# Side-chain swaps in a nanobody against an EthD family reductase

The target was an EthD family reductase.

Target sequence: MSVKLTVIYDNPADPRAFEEHYRSTHVPLAGKVPGVRRAELAKVFPKEDGSPTPAYRVAELYFDEYGSAVAAIGTPEGKALLDDAQTLGRSGVKFLLCDIER

Starting nanobody, numbered sequentially along the chain: QVQLQESGGGLVQAGGSLRLSCAASGRTSSINVMGWFRQAPGKEREFVAAILWKDGRAYDADSVKGRFAISRDNAKNTVYLQMNSLKPEDTAVYYCAADTFDILRLLQEKADYWGQGTQVTVSS

Co-folded model of the target and the binder:
């Protein structure tokens, strides 16, 4: 029924450069993708002892159904967003197309 | 290890129809998704349609929804793109693509296999 694309970024080598690019380039690209019902952009809370977190940032893009997600991701805007995410995620990134079961 | 051969392109008048074919040969049992992309002169290549190979579920870009339909013939390892109500804006080189993993790789244009393309020209 409902579907989401989850993007999970590993800790970048240069967090300041990551955040600057994320704000100035990546977020505007996400705003151009048609057919996204809702987006959640989250930064992982640091651990109290300062050790590395298992992930750095998580983004969730929500769609009405699988076909809507395919259509949105398949646009030039959707492709541009995912390509930019891979550039941002050069230290590691995962893309998960998820069926939302409840 | 997989070869893709497109056919069926050509010149057609606006409002007309055309059917593209893409025959896959070689180690085709590894293919899980196939699709069509197109590139007009001076523009970036764009997604047109995809089909999940095992169960035949098909998806298309909003720009062609209702006019184009992707389908498959499992026995021939062939996918088709039926293009109806063609417009001059549909003029492009059409590429067949196949991926061994998933639709996200296809949509990012990171598919494992690509055809050489077939020209479709829609005249006014």
């Amino acid at each position: 029924m409902s579907v989401k694309l989850t993007v999970i970024y590993d800790n970048p080598a240069d967090p300041r450069a990551f955040e600057e690019h994320y704000r100035s380039t990546h977020v505007p690209l996400a705003g151009k993708v048609p057919g996204v019902r809702r987006a959640e952009l989250a930064k992982v809370f640091p651990k109290e002892d300062g050790s590395p977190t298992p992930a750095y940032r998580v983004a969730e893009l929500y769609f009405d159904e699988y076909g809507s997600a395919v259509a949105a991701i398949g646009t030039p805007e959707g492709k541009a967003l995912l390509d930019d995410a891979q550039t941002l995620g050069r230290s590691g990134v995962k893309f998960l197309l998820c069926d939302i079961e409840r | 290890q997989v070869q893709l051969q497109e056919s069926g392109g050509g010149l057609v008048q606006a409002g007309g129809s055309l059917r593209l074919s893409c025959a896959a040969s070689g180690r085709t049992s590894s293919i899980n998704v196939m699709g069509w992309f197109r590139q007009a002169p001076g523009k970036e290549r764009e997604f047109v349609a995809a089909i999940l190979w095992k169960d035949g579920r098909a998806y298309d870009a909003d720009s062609v929804k209702g006019r184009f339909a992707i389908s498959r013939d499992n026995a021939k390892n062939t996918v088709y793109l039926q293009m109806n109500s063609l417009k001059p804006e549909d003029t492009a080189v059409y590429y067949c693509a196949a991926d061994t993993f998933d639709i996200l790789r296809l949509l990012q244009e990171k598919a494992d296999y690509w055809g050489q393309g077939t020209q479709v020209t829609v005249s006014s």

Every structure and binding change described here was computed by a model, and none was measured.

## CDR3 and the target's nonpolar patch

The first variant carried L104E, and its complex was predicted to be far looser than that of the starting design. Leu104, in the binder's CDR3 loop, had rested against target Leu5, Phe95 and Leu97 on the strands and Ile73 on a helix. With glutamate there, the model could not place the binder reliably. Burying a carboxylate among nonpolar side chains strips away its water and offers no compensating partner, which probably explains the loss.

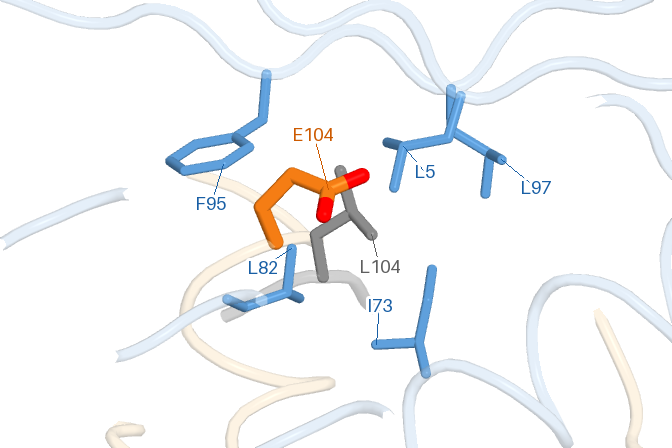
L104E beside target Leu5, Ile73, Phe95 and Leu97, with the old side chain gray, the new one orange and target residues blue. In every panel, a dashed line is a polar contact in that particular model; the text counts only contacts that most of the models share.

Predicted affinity after L107Q/Q108L/K110L was greatly reduced. Binder Leu107 had covered target Val70 and Ile73, Gln108 had met target Leu82, and Lys110 had only grazed target Asp83 and Gln86. No dependable arrangement emerged for the variant. A polar glutamine facing valine and isoleucine was a plausible cause, but the three swaps could not be judged separately.

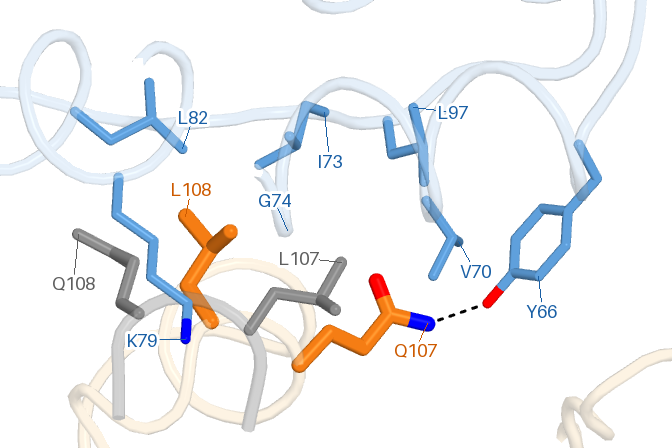
L107Q and Q108L near target Val70, Ile73 and Leu82.

Q108M left the binder with a tighter modelled hold on the target. Where glutamine had contacted target Leu82, methionine kept that contact and also reached Gln86 and Phe95. Its flexible, largely nonpolar side chain seemed well suited to bridging the helix and the neighboring strand. This variant became the parent sequence, the design on which further swaps were made and against which they were judged.

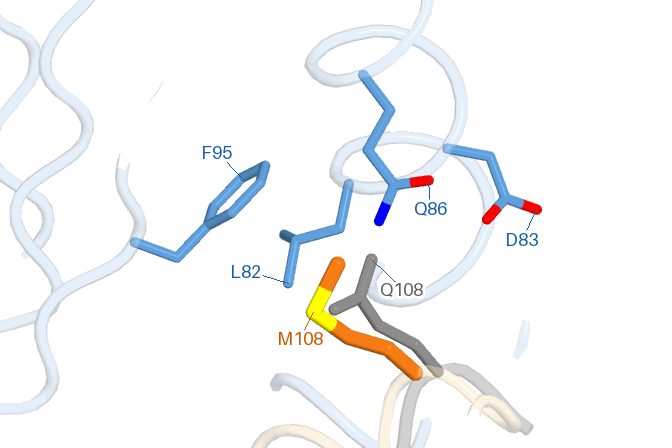
Q108M among target Leu82, Asp83, Gln86 and Phe95.

When I103M/L104H/E109P was introduced, the computed verdict was severe impairment. In the parent sequence, binder Ile103 lay against target Tyr66 and Val70, Leu104 against target Leu5, Ile73 and Phe95, and Glu109 against target Lys79. The variant had no trustworthy binding geometry. Histidine brought polarity to a greasy site and proline restricted the loop's backbone, so either could have contributed, as could the longer side chain at 103.

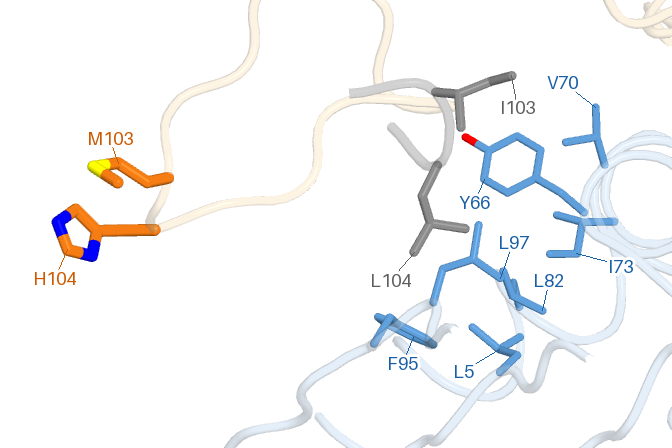
I103M and L104H overlaid on the parent's pose, near target Leu5, Tyr66, Val70, Ile73 and Phe95.

Given L104Y/K110L, the model expected greatly diminished binding. It could not settle on a placement, so only the old contacts offered clues. Binder Leu104 had nestled among target Leu5, Ile73 and Phe95, whereas Lys110 had merely brushed target Gln86. That contrast cast more suspicion on the bulky tyrosine, although this pair alone could not establish the cause.

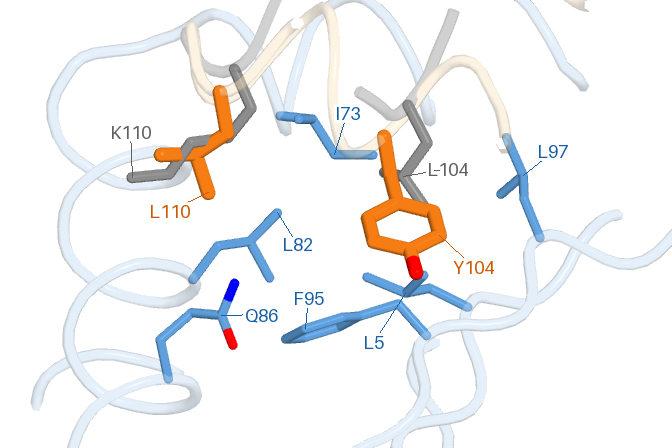
L104Y and K110L with target Leu5, Ile73, Gln86 and Phe95.

## The edges near target Lys79 and Tyr66

The complex formed with E109Q/K110L was predicted to be tighter than with the parent sequence, and both swaps were carried forward. Binder Gln109 lay against target Lys79 as glutamate had, and Leu110 skimmed target Gln86 as lysine had. The contacts therefore did not explain the gain. A glutamate beside a lysine can look indispensable, yet exposed charge pairs often contribute little because water already solvates both partners well.

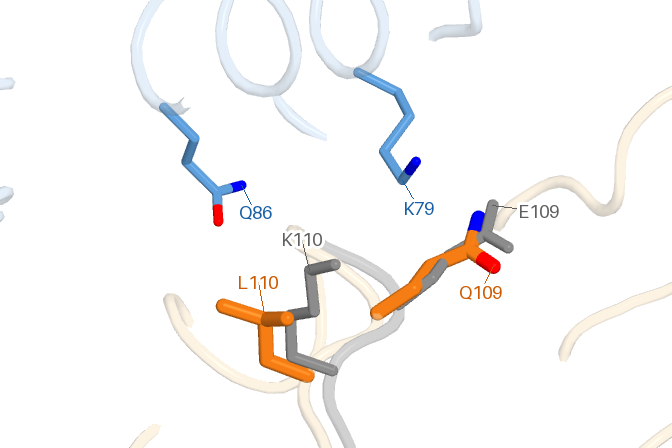
E109Q and K110L beside target Lys79 and Gln86.

Computed affinity after M34V/L52F/F101E improved, and all three swaps entered the parent sequence. In CDR2, Leu52 had hardly reached target Tyr66, while Phe52 settled against it; binder Ile103 meanwhile lost its own contact with that tyrosine. Binder positions 34 and 101 had no lasting contact with the target before or after. Pairing two aromatic rings was an attractive explanation, but the other swaps might have acted through loop shape, and none was tested alone.

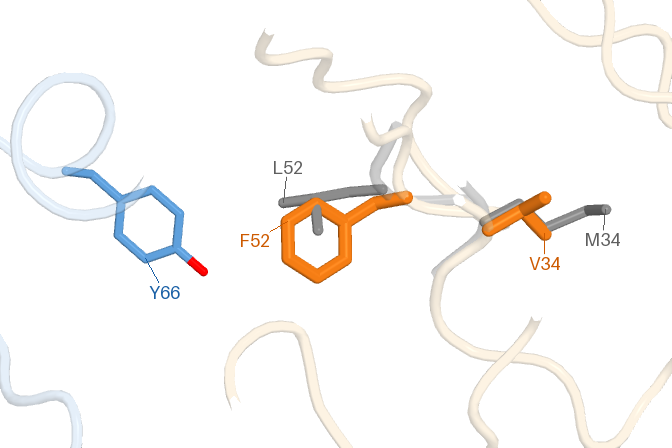
L52F and M34V, with target Tyr66 drawn.

## CDR2 and CDR3 across the helix and strands

Y59E/L104Y left the predicted hold on the target far looser. Binder Tyr59, in CDR2, had spread over the helical target residues Tyr66, Gly67 and Val70, while Leu104 had occupied its nonpolar site. The variant could not be positioned with any certainty. Glutamate would offer little of the broad surface that a ring lays over a helix, but its effect was entangled with the swap at 104.

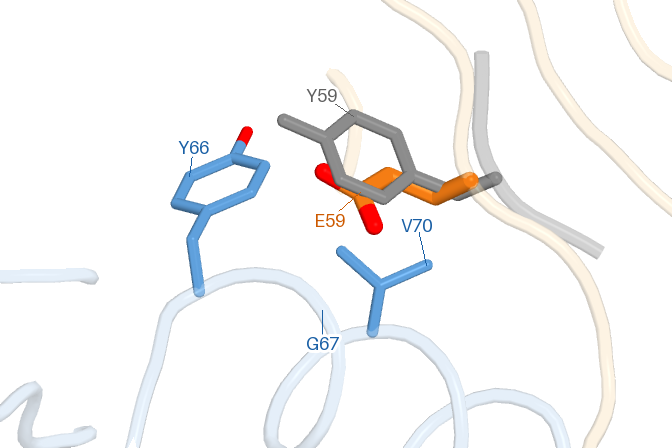
Y59E facing target Tyr66, Gly67 and Val70.

With L104Y introduced alone, the model's verdict was a large impairment. Of leucine's target partners, tyrosine kept Phe95 but lost Leu5 and Ile73, and binder Ile103 regained target Tyr66. The larger, hydroxyl-bearing ring apparently could not sit where leucine had. Because this swap was so costly by itself, it may well have accounted for much of the loss in the earlier pairs containing it.

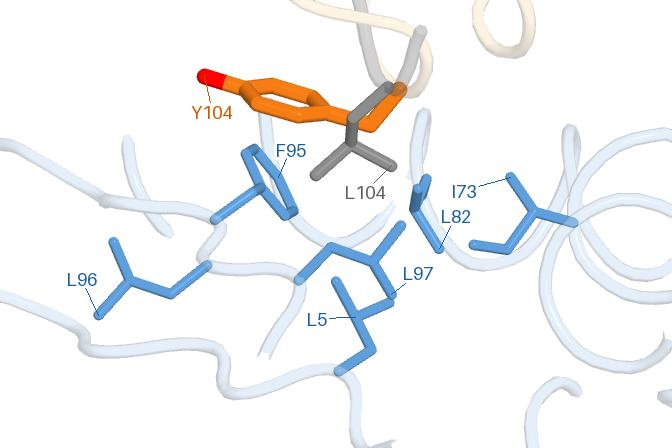
L104Y with target Leu5, Ile73, Phe95 and Leu97.

For F52V/L104Y/L107F, the model expected much weaker binding. Binder Phe52 had met target Tyr66, Leu104 had met target Leu5, Ile73 and Phe95, and Leu107 had met target Val70 and Ile73. No credible complex was found after the swaps. Since L104Y alone had already caused a large loss, this variant revealed little about the other two.

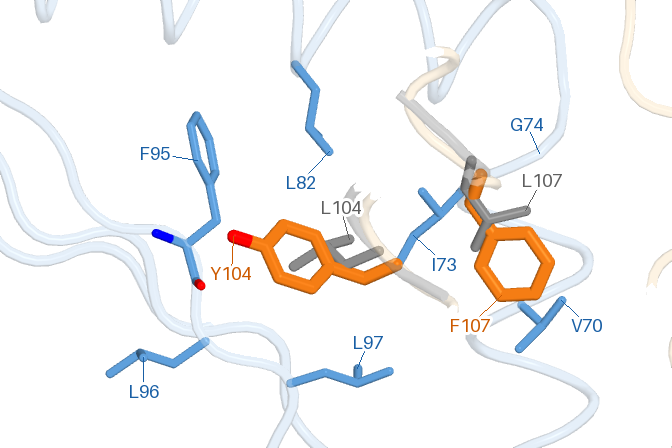
L104Y and L107F overlaid on the parent's pose, near target Val70, Ile73, Gly74 and Phe95.

## The periphery and the helical face

The complex bearing S29G/R57K/L110K was predicted to be about as tight as that of the parent sequence, which was retained. Binder positions 29 and 57 made no persistent target contact in either form. Lys110 lightly touched target Asp83 and Gln86, where leucine had brushed only Gln86. Restoring lysine at no evident cost hinted that E109Q had mattered more in the earlier pair, though the accompanying swaps left this uncertain.

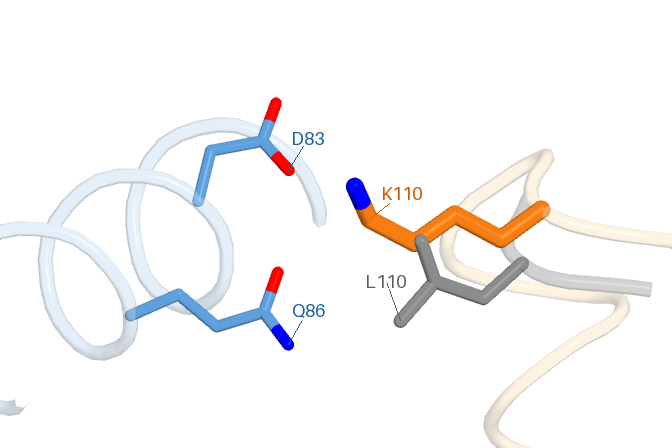
L110K near target Asp83 and Gln86.

Modelled affinity after Y59F was essentially unchanged, and the parent sequence kept tyrosine. Phenylalanine covered the same target residues, Tyr66, Gly67 and Val70. These two amino acids differ only by a hydroxyl, so the comparison was unusually clean: it suggested that whatever binder position 59 contributed came from its ring.

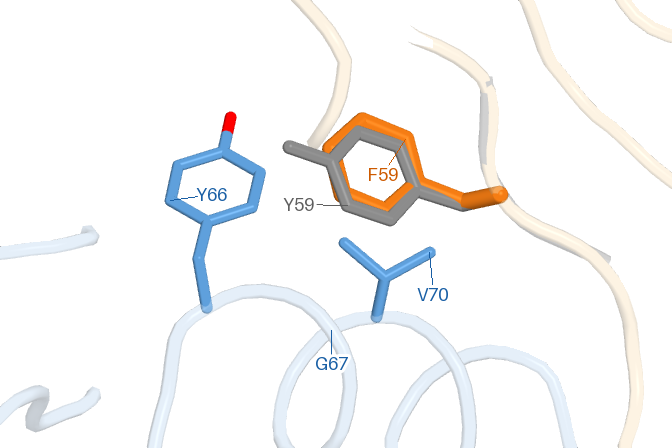
Y59F against target Tyr66, Gly67 and Val70.

I103V/Q109Y left the binder's computed hold much looser. Binder Val103 still contacted target Val70, and Tyr109 still contacted target Lys79, so the contacts did not account for the loss. Valine is a carbon smaller than isoleucine and might have fitted less snugly, or tyrosine might have been awkward at the edge. Keeping the same neighbors evidently did not guarantee the same predicted affinity.

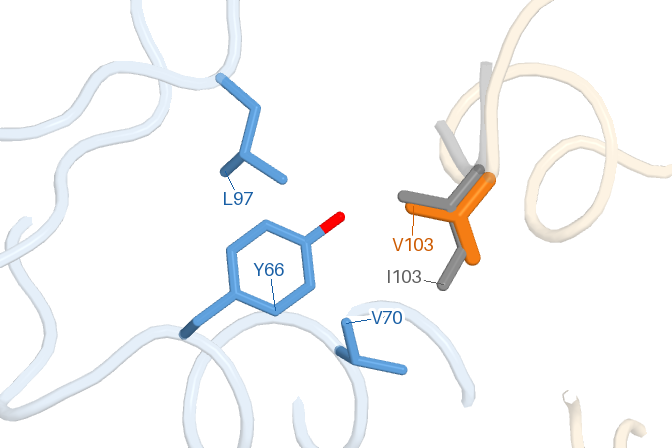
I103V near target Tyr66, Val70 and Leu97.

Once F52R/L107M was introduced, the prediction was for badly impaired binding. Binder Arg52 made only glancing contact with target Tyr66, against which phenylalanine had rested. Met107 preserved leucine's contacts with target Val70 and Ile73, but binder framework residue Phe47 lost Val70. Weaker ring packing at 52 or a small shift along the helix could have been responsible, and the two swaps were not separated.

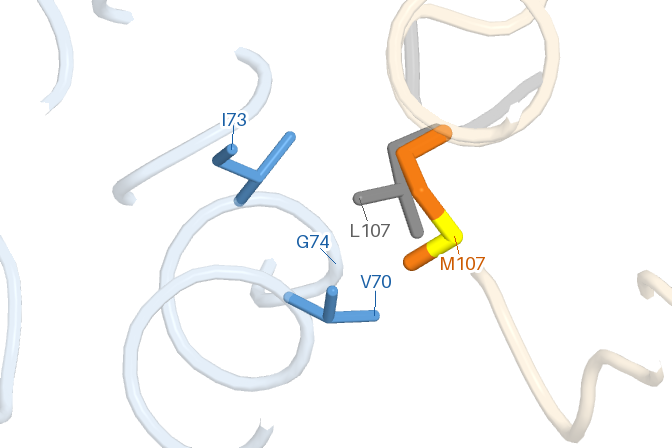
L107M beside target Val70, Ile73 and Gly74.

Given Y59R/I103Y, the model expected sharply diminished binding and offered no reliable placement. Binder Tyr59 had covered target Tyr66, Gly67 and Val70, with binder Ile103 also leaning on Val70. One swap replaced a flat ring with a flexible charged chain, and the other added a ring where a smaller side chain had sat. Either might have disturbed the fit around that valine.

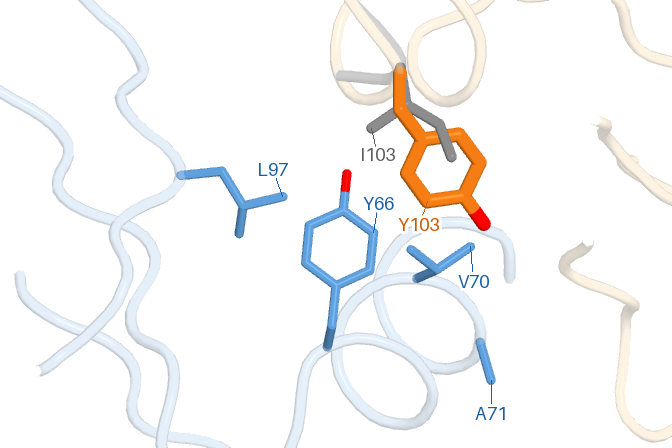
I103Y overlaid on the parent's pose, near target Tyr66, Val70, Ala71 and Leu97.

## CDR3 from target Ile73 out to Gln86

The complex formed with L104F was predicted to be far looser than with the parent sequence. Binder Phe104 kept target Leu5 and Ile73 but exchanged Phe95 for Leu97. The changes spread: binder Met108 lost target Gln86 and Phe95 while gaining Asp83, and binder Phe52 lost target Tyr66. Since phenylalanine fared badly as tyrosine had, the hydroxyl could not be the whole problem. The site appeared to select for leucine's size and shape as well as its nonpolar character.

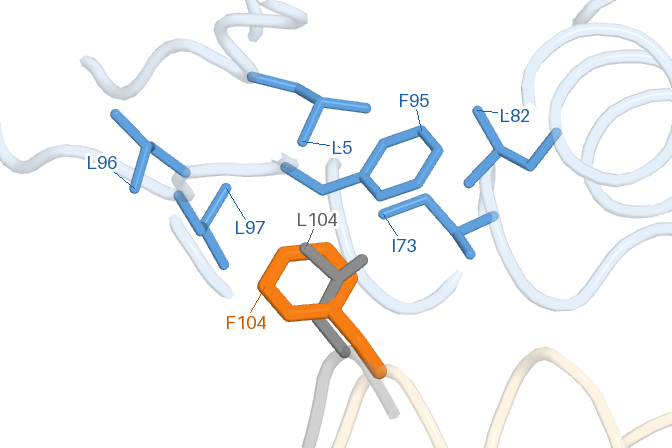
L104F among target Leu5, Ile73, Phe95 and Leu97.

Expected affinity after L107F alone fell steeply. Binder Leu107 had fitted against target Val70 and Ile73, and with phenylalanine the model found no convincing way to seat the binder. A rigid ring was probably too bulky this close to the helix, although no reliable new contacts were available to confirm that.

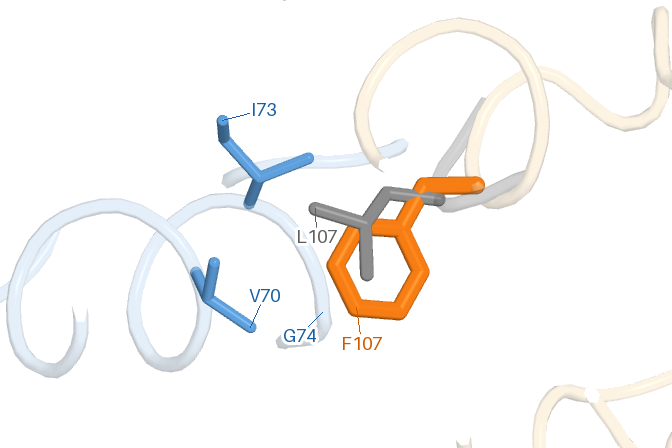
L107F facing target Val70, Ile73 and Gly74.

D55S/L110P left the predicted hold looser, though the loss was more moderate. Binder position 55 had no sustained target contact as either aspartate or serine. Pro110 gave up leucine's faint touch on target Gln86, and binder Ile103 regained target Tyr66. So light a contact seemed unlikely to explain the result. Proline may have reshaped CDR3, but an indirect effect of D55S could not be excluded, and neither swap was kept.

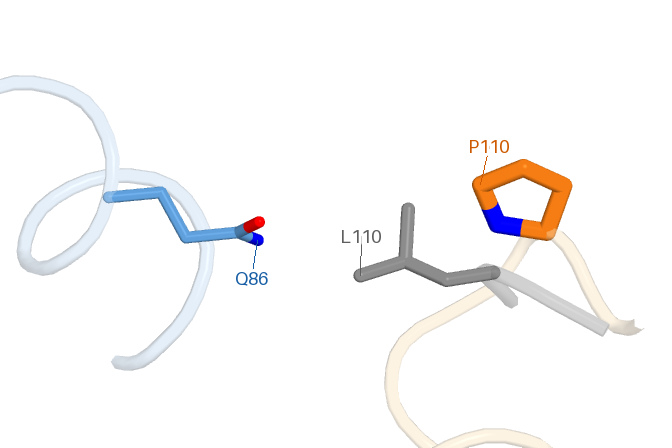
L110P near target Gln86.

## The interface as a whole

The best design overall carried M34V/L52F/F101E/Q108M/E109Q/K110L. It was predicted to bind far better than the starting nanobody, and its interface was modelled with confidence.

Final sequence: QVQLQESGGGLVQAGGSLRLSCAASGRTSSINVVGWFRQAPGKEREFVAAIFWKDGRAYDADSVKGRFAISRDNAKNTVYLQMNSLKPEDTAVYYCAADTEDILRLLMQLADYWGQGTQVTVSS

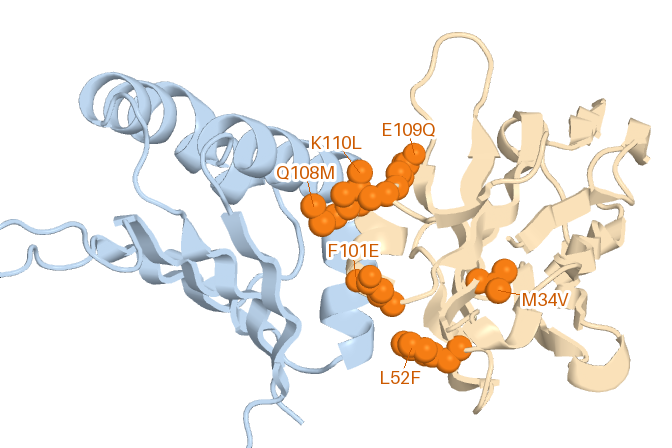
The whole final complex, with the target pale blue, the binder pale orange and the side chains that differ from the start as orange spheres.

The predictions favored a binder that covered this target's nonpolar helix and strand surfaces with closely fitting side chains. In CDR3, that meant leucine at 104 against target Leu5, Ile73 and Phe95, leucine at 107 against target Val70 and Ile73, and methionine at 108 reaching target Leu82, Gln86 and Phe95. Q108M was the only gain traced to a single swap. Binder Ile103 and framework Phe47 added cover over target Val70, although the former was changed only in combinations and the latter never.

In CDR2, the predictions favored aromatic rings near target Tyr66: either tyrosine or phenylalanine at 59 and, on the evidence of combined swaps, phenylalanine at 52. At the edge, neutral glutamine at 109 sufficed beside target Lys79, and binder position 110 appeared to accept leucine or lysine.

The clearest things to avoid, by the model's account, were a negative charge at 104 and aromatic bulk at 104 or 107. Charged residues at 52 or 59, glutamine at 107, replacements for Ile103, tyrosine at 109 and proline at 109 or 110 also deserved caution, though each was seen only alongside other swaps.